User: The target is the flavin reductase ActVB protein from Halobacteria.

Target sequence: MVDAEQFRSVLGQFATGVTVVTLPGDPPHGITVSAFASLSIDPPLVLISLDHDTDAHRRLADGDDDGFAVNILARDQREVGEFFAGMTDDGDPLAEATDAPATGAPVFGDDLAYVDCSLYDSFEAGDHTVYVGRVEAADVLNPEAEPLTYHRGEWGTIPAAASDA

Starting binder: SEVDELLELIKQLPPEEKAVAAQLMFAFGQAYTNPIPKEEIVAKAEDLQERYKDNPLLAKALKKIEDFMTEQLFNQ

Computed backbone of the complex, before any changes:
């Protein structure tokens, strides 16, 4: 069996963008997620993976919410990423959010982009569940902003010239 | 649909094998937006299929992931 700390260290070598997955319920909810990927263009489907030990997973699994937005964070949103990762507890980023057009899930004004998804399907995968979202709406909000990245436990970005390719 | 057939095939796998399938799906989806050559992700999918060739259901799921996601994401 692969050691859990070694496994997490190996996974950390893969640089990712950073997202905050938000749920439209009452109260609205958010969680920082690096496990975001496209699945299909037609139909337009995306994937997120949520740890079973999270409120976001429980709300989707229990049917309390049937949609979510994926907020793709910009460099200047590191504090938002930290907040929804549980690293800080100062402020209330959801208070400044707007409602995504199809699901009403929170979207942040400084996002690079978002996808607004109805829940299409899910399957368990170890101690996580993969949720498949059908993209109902999507927009690039700040096309000139640099992305927020996470690599080897470090927050970072990609210079605009490198990310335009 | 083709994606529904893929998802239903994955759901037939035991839990640990679903995790393998999920990892490959994320690798394809993330390679779409990353500077990793598509050939490397396809080669990874084929290495996994060979590694698990004695597990026909998992190998079939891995092949279907490769075929579907290459067509959807890489062949535009």
């Amino acid at each position: 069996m692969v050691d859990a700390e070694q496994f997490r260290s190996v996974l950390g070598q893969f640089a990712t963008g950073v997202t905050v997955v938000t749920l439209p319920g009452d109260p609205p909810h958010g969680i920082t997620v690096s496990a975001f990927a496209s699945l299909s263009i037609d139909p337009p489907l995306v994937l997120i993976s949520l740890d079973h030990d999270t409120d976001a997973h429980r709300r989707l699994a229990d049917g309390d919410d049937d949609g979510f937005a994926v907020n793709i964070l910009a460099r200047d949103q590191r504090e938002v990423g930290e907040f929804f990762a549980g690293m800080t507890d100062d402020g209330d980023p959801l208070a400044e959010a707007t409602d995504a057009p199809a699901t009403g899930a929170p979207v942040f004004g400084d996002d690079l982009a978002y996808v607004d998804c109805s829940l299409y399907d899910s399957f368990e995968a170890g101690d996580h569940t993969v949720y498949v979202g059908r993209v109902e709406a999507a927009d690039v909000l700040n096309p000139e902003a640099e992305p927020l990245t996470y690599h080897r436990g470090e927050w970072g970005t990609i210079p605009a010239a490198a990310s335009d390719a | 649909s083709e994606v529904d057939e893929l998802l239903e095939l994955i759901k037939q796998l035991p839990p640990e094998e679903k995790a393998v399938a999920a990892q490959l799906m994320f690798a394809f989806g993330q390679a779409y937006t990353n500077p990793i050559p598509k050939e490397e992700i396809v080669a990874k999918a084929e290495d996994l299929q060979e590694r698990y060739k004695d597990n026909p259901l998992l190998a079939k799921a891995l092949k279907k992931i490769e075929d579907f996601m290459t067509e959807q994401l890489f062949n535009q």

Advisor: All structures and binding outcomes here are computational predictions, and none has been measured.

User: What does Gly29→Thr + Gln30→Leu + Gln72→His do to the starting binder?

Advisor: Predicted affinity falls sharply, and the mutant cannot be placed reliably on the target. Binder Gln30 originally lies against target Phe14 and Ala37 and hydrogen-bonds to the Phe36 backbone, which leucine's side chain cannot do. Binder Gln72 bonds to target Ser40 and the backbone of Ile41 and Asp42. Losing these bonds may hurt, as may crowding where Gly29 grazes target Ala37 and Ser38, but the effects cannot be separated.

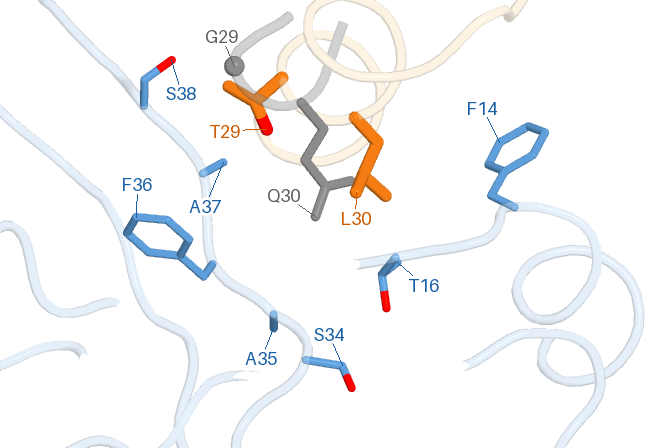
Gln30→Leu and Gly29→Thr near target Phe14, Phe36, Ala37 and Ser38, with old side chains gray, new ones orange and target residues blue. Only one of the repeated predictions is pictured each time, with dashes for its possible hydrogen bonds; the text counts only contacts that most of the models share.

User: What about Leu7→Ala?

Advisor: The predicted loss is large. Leu7, on the binder's first helix, nestles among target Tyr120, Asp121, Phe123 and Val132. With alanine, no dependable complex emerges, probably because a methyl group cannot fill this mostly hydrophobic patch.

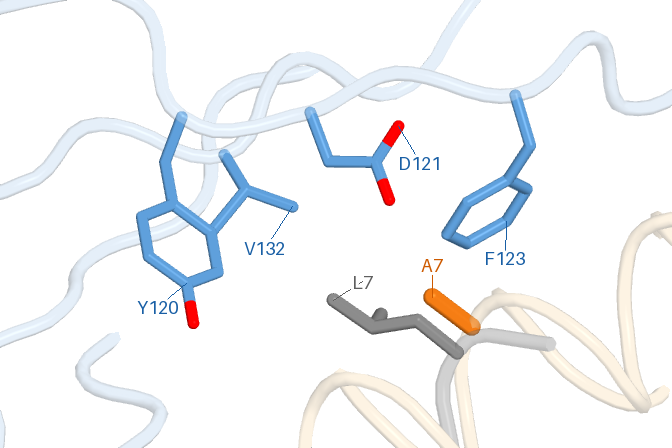
Leu7→Ala beside target Tyr120, Asp121, Phe123 and Val132.

User: And Leu7→His + Ala22→Val + Gln72→Thr?

Advisor: Predicted affinity drops steeply, leaving the binding mode uncertain. Histidine brings polarity to Leu7's site, valine adds bulk where binder Ala22 meets target Phe123, and threonine may be too short for Gln72's hydrogen bonds. Any of these could contribute.

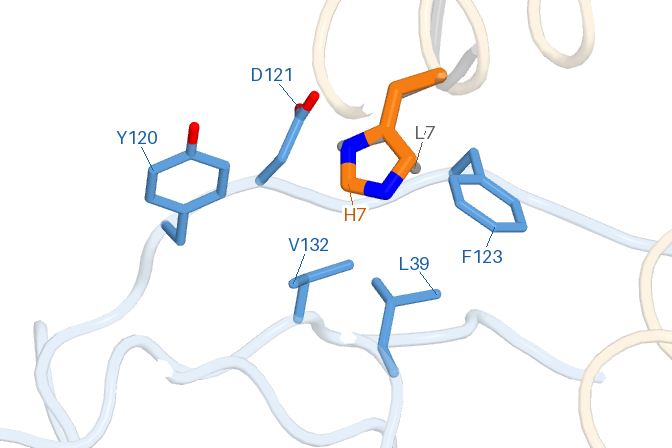
Leu7→His among target Leu39, Tyr120, Phe123 and Val132.

User: How does Gln76→Tyr fare?

Advisor: Predicted affinity is essentially unchanged, so the starting binder remains the current lead. Its terminal Gln76 only brushes target Ile41, and tyrosine finds no lasting partner. Binder Gln30 also loses its contact with target Ala37, at no evident cost.

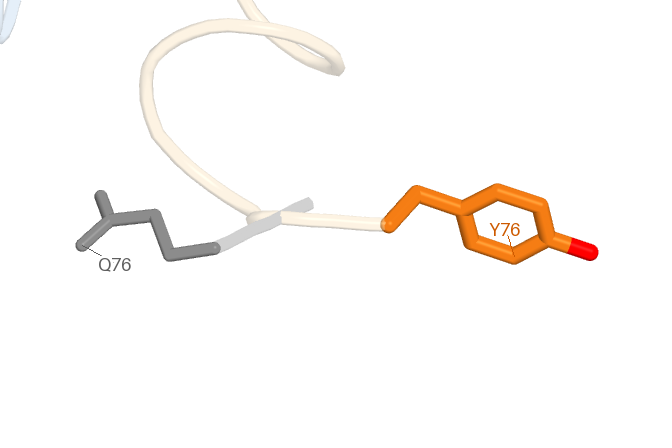
Gln76→Tyr, with the old binder overlaid on the new pose and no target residue near enough to draw.

User: What happens with Asp4→Asn + Met25→Ser + Ile36→Arg?

Advisor: There is a large predicted loss, with no trustworthy bound arrangement. In the current lead, Asp4 hydrogen-bonds to target Tyr120, Met25 fits against target Leu39, Leu47 and Phe123, and Ile36 rests on target Phe14. Small, polar serine and charged arginine seem poorly suited to those greasy surfaces, though no change is isolated.

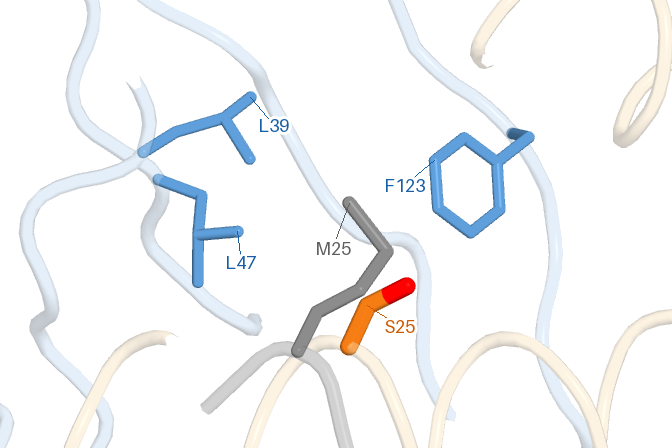
Met25→Ser facing target Leu39, Leu47 and Phe123.

User: What about Lys18→Leu + Ala22→Lys + Phe26→Tyr?

Advisor: Predicted affinity falls a long way, and the mutant's placement is unreliable. On the binder's second helix, Phe26 sits against target Ala35, Phe36, Ala37, Leu47, Ile48, Ser49 and Val130, where an added hydroxyl may not fit. Lysine at 22 could crowd target Phe123, while the original Lys18 only skims target residues 123 to 125. The blame cannot be assigned to one change.

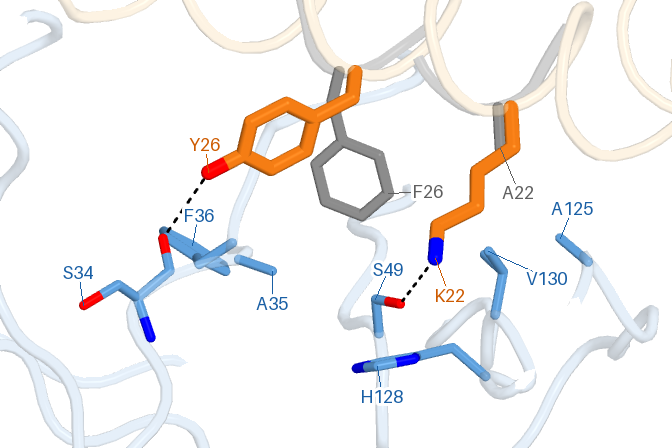
Phe26→Tyr and Ala22→Lys near target Phe36, Ser49, Ala125 and Val130.

User: What does Lys11→Tyr do?

Advisor: Predicted affinity falls. Binder Lys11 forms a salt bridge with target Asp121 and leans on Phe123, whereas tyrosine holds neither contact. The site appears to suit a flexible chain with a positive tip.

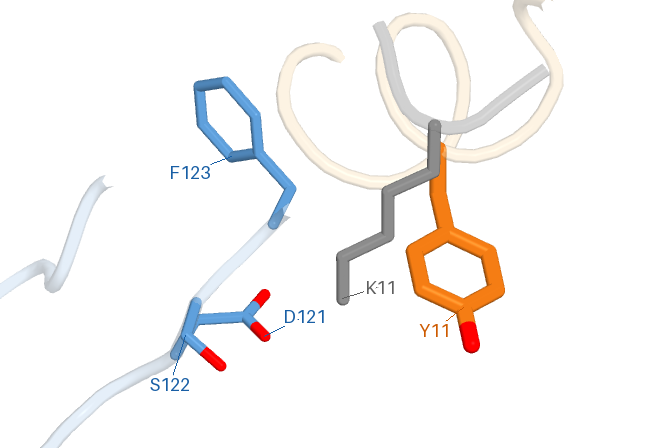
Lys11→Tyr beside target Asp121, Ser122 and Phe123.

User: And Lys18→Arg?

Advisor: This brings a predicted gain, and the mutant becomes the current lead. Where lysine hardly reaches the target, arginine lies against its Phe123 and Ala125 and hydrogen-bonds to the Glu124 backbone. The longer reach and multiple donors of arginine plausibly explain this. Binder Pro15 also gains a backbone bond to target Gly126, and binder Arg51 and Tyr52 meet the target's N-terminus, although binder Met25 loses touch with target Phe123.

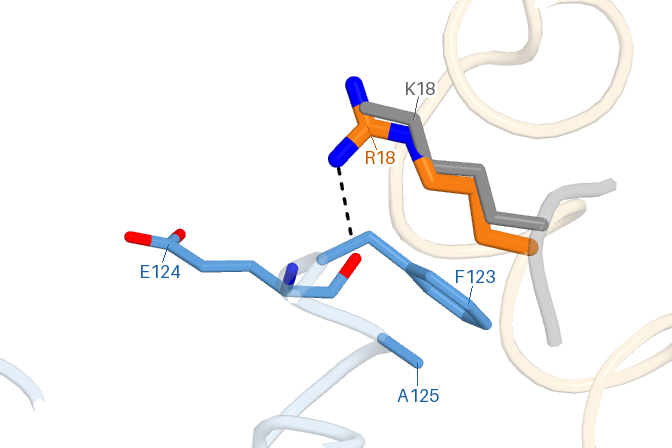
Lys18→Arg alongside target Phe123, Glu124 and Ala125.

User: How does Lys44→Tyr fare?

Advisor: Predicted affinity rises, so Tyr44 joins Arg18 in the current lead. Neither residue at this third-helix position keeps steady contact with the target. Elsewhere, binder Val3 picks up target Tyr120, while binder Gln30, Ile36 and Arg51 lose contacts. These shifts do not explain the gain.

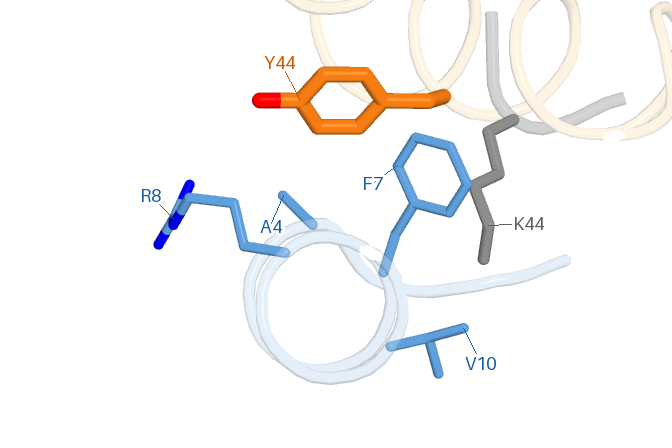
Lys44→Tyr with target Ala4, Phe7, Arg8 and Val10.

User: What about Pro15→Leu?

Advisor: Predicted affinity holds level, and the current lead keeps proline. Leucine preserves the backbone bond to target Gly126 and adds packing against Glu124. Contacts lost by binder Val3, Arg18 and Ala19 may offset that addition.

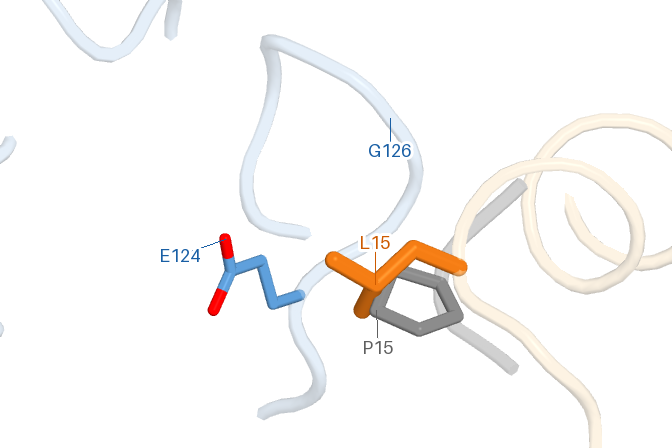
Pro15→Leu near target Glu124 and Gly126.

User: What does Leu7→Ala do in the current lead?

Advisor: Again the predicted loss is large. Alanine merely grazes target Asp121, giving up leucine's contacts with Tyr120, Phe123 and Val132. Binder Val3 and Met25 also lose target Pro43 and Leu39, respectively, suggesting that Leu7 helps seat both of their helices.

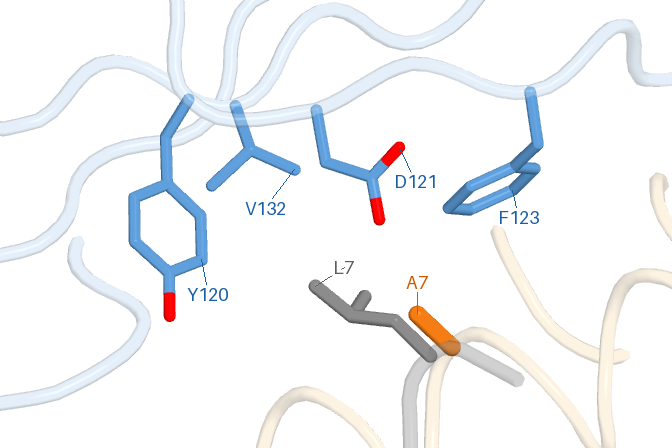
Leu7→Ala amid target Tyr120, Asp121, Phe123 and Val132.

User: And Ala27→Ser + Asp47→His + Phe68→His?

Advisor: The result is a predicted loss. Phe68, on the binder's fourth helix, covers target Leu39 and Ser40, and histidine trades that packing for a hydrogen bond to the Leu39 backbone. Binder Ser27 just reaches target Leu11, and position 47 has no stable partner either way. Reduced hydrophobic cover is a plausible but unisolated cause.

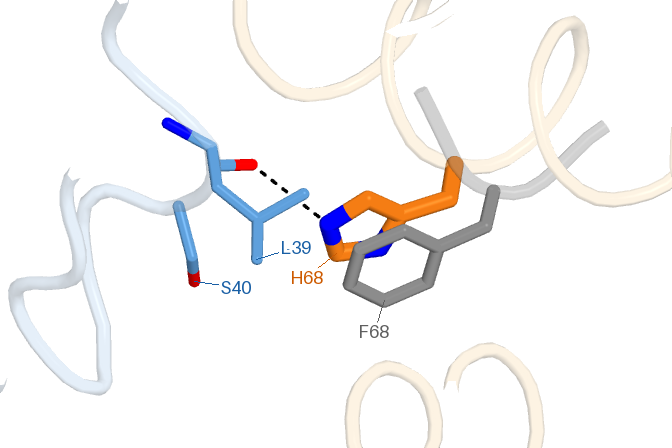
Phe68→His next to target Leu39 and Ser40.

User: What happens with Arg18→Lys + Ile36→Leu + Arg51→Gln?

Advisor: Predicted affinity falls sharply. Lysine touches target Glu124 but lacks arginine's backbone bond there and its packing with Phe123 and Ala125. Binder Pro15's bond to target Gly126 disappears too. Binder positions 36 and 51 have no steady contacts before or after, so the reversal at 18 is the likeliest cause, though the others may contribute.

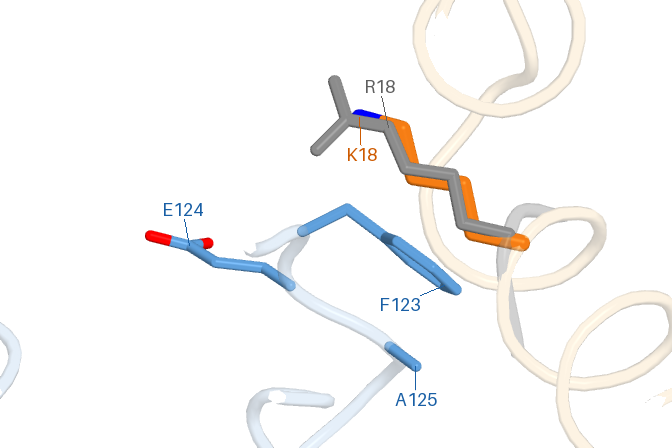
Arg18→Lys alongside target Phe123, Glu124 and Ala125.

User: How about Glu16→Gln?

Advisor: There is no appreciable predicted change, and the current lead stands. Either side chain only brushes target Gly126, so the charge seems unimportant. Binder Gln30 regains its bond to target Phe36, and binder Ile36 its contact with target Phe14, without evident benefit.

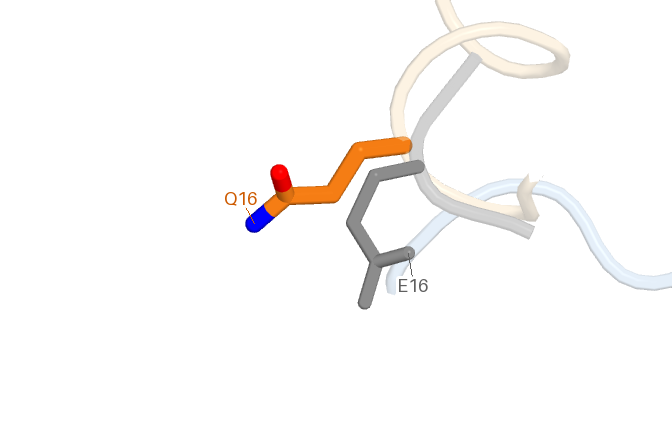
Glu16→Gln, with no target residue close enough to show.

User: What does Glu40→Phe do?

Advisor: Predicted affinity stays about the same, so the change is not kept. Unlike glutamate, the new ring on the third helix settles against target Phe7, and the same Gln30 and Ile36 contacts return. It is unclear why this extra packing yields nothing.

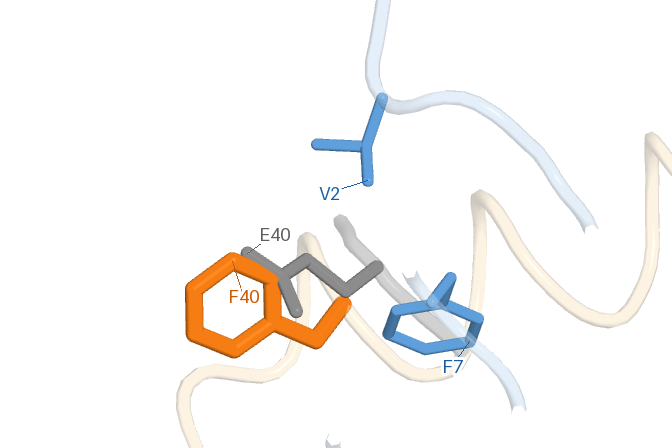
Glu40→Phe near target Val2 and Phe7.

User: And Pro15→Leu + Tyr32→Trp + Asn75→Asp?

Advisor: Predicted affinity rises, and all three changes enter the current lead. Binder Tyr32 scarcely meets target Ser38 and Ile41, whereas the larger tryptophan packs against both. Leu15 again adds target Glu124, and position 75 remains without a steady partner. Binder Gln30 recovers its backbone bond, while Gln72 loses its bond to target Ser40. Since Pro15→Leu alone is neutral, Trp32 is an appealing explanation, but Asp75 or the combination could matter.

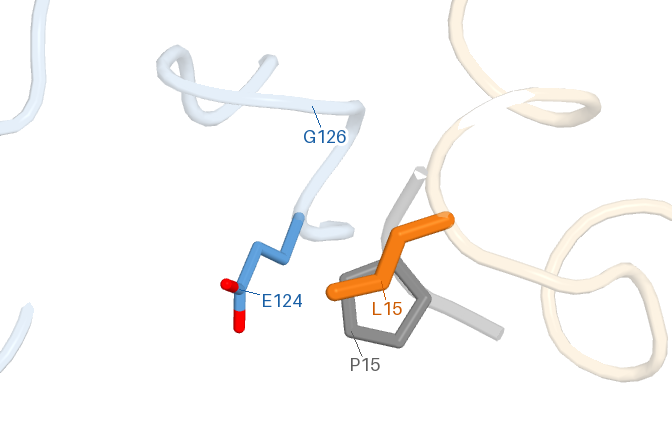
Pro15→Leu beside target Glu124 and Gly126.

User: What about Ile10→Gln?

Advisor: It gives a predicted loss. Binder Ile10 rests on target Phe123, glutamine does not, and binder Ala22 loses the same ring. That aromatic surface probably prefers nonpolar neighbors.

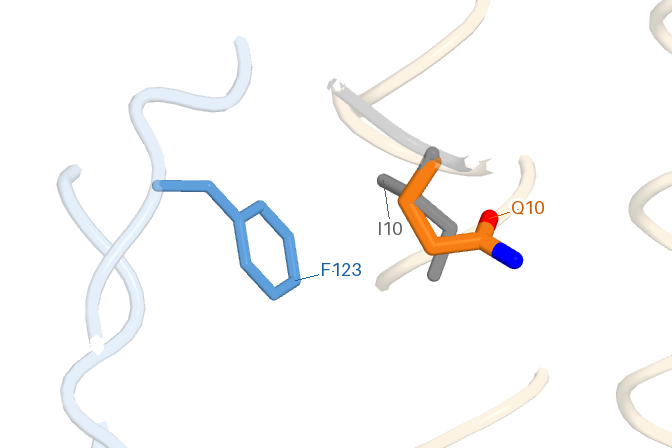
Ile10→Gln next to target Phe123.

User: How does Gln76→His fare?

Advisor: Predicted affinity is effectively level, and glutamine stays. Both residues lie against target Ile41. Together with the tyrosine result, this suggests a tolerant binder terminus.

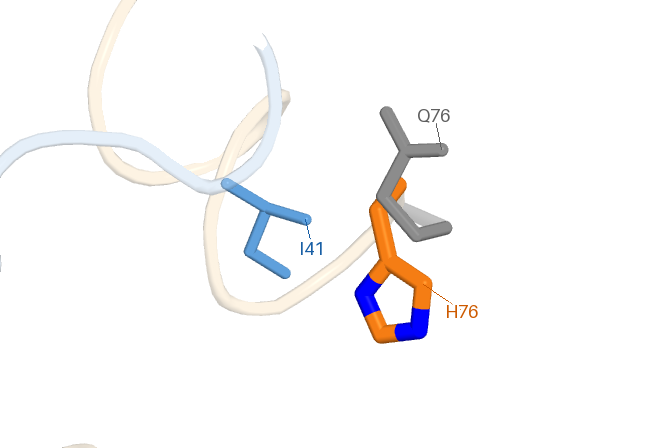
Gln76→His beside target Ile41.

User: Which design is best overall?

Advisor: It is the current lead, carrying Pro15→Leu + Lys18→Arg + Tyr32→Trp + Lys44→Tyr + Asn75→Asp. Its predicted affinity is far above the starting binder's, and its interface is modelled with confidence.

Final binder: SEVDELLELIKQLPLEERAVAAQLMFAFGQAWTNPIPKEEIVAYAEDLQERYKDNPLLAKALKKIEDFMTEQLFDQ

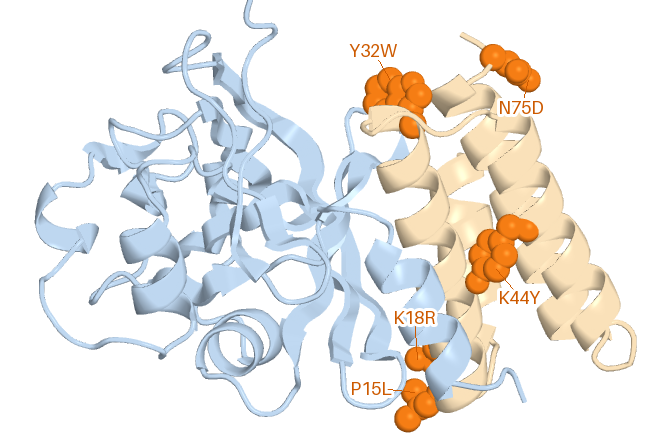
The whole final complex, with the target pale blue, the binder pale orange and side chains that differ from the start as orange spheres.

User: What does this target want from a binder?

Advisor: The predictions favor nonpolar cover over the target's strands around Phe123, edged with well-placed polar contacts. Single changes give the clearest evidence: a substantial hydrophobic side chain at binder Leu7, a nonpolar one at Ile10, positive Lys11 opposite target Asp121, and Arg18 reaching the target's Glu124 backbone. Binder Tyr44 is also favored, for unclear reasons.

Combined changes give less direct support for hydrophobic Met25, Phe26 and Phe68 over the surface around target Leu39 and Leu47, a small Ala22, and Trp32 against target Ser38 and Ile41. The same goes for binder Gln30 and Gln72, whose amides bond to the target's backbone.

The predictions argue against shrinking Leu7, making the hydrophobic contacts polar, or giving up the Lys11 salt bridge or Arg18. Binder positions 16, 40 and 76 tolerate the changes tried, but an added contact at the rim does not by itself ensure a predicted gain.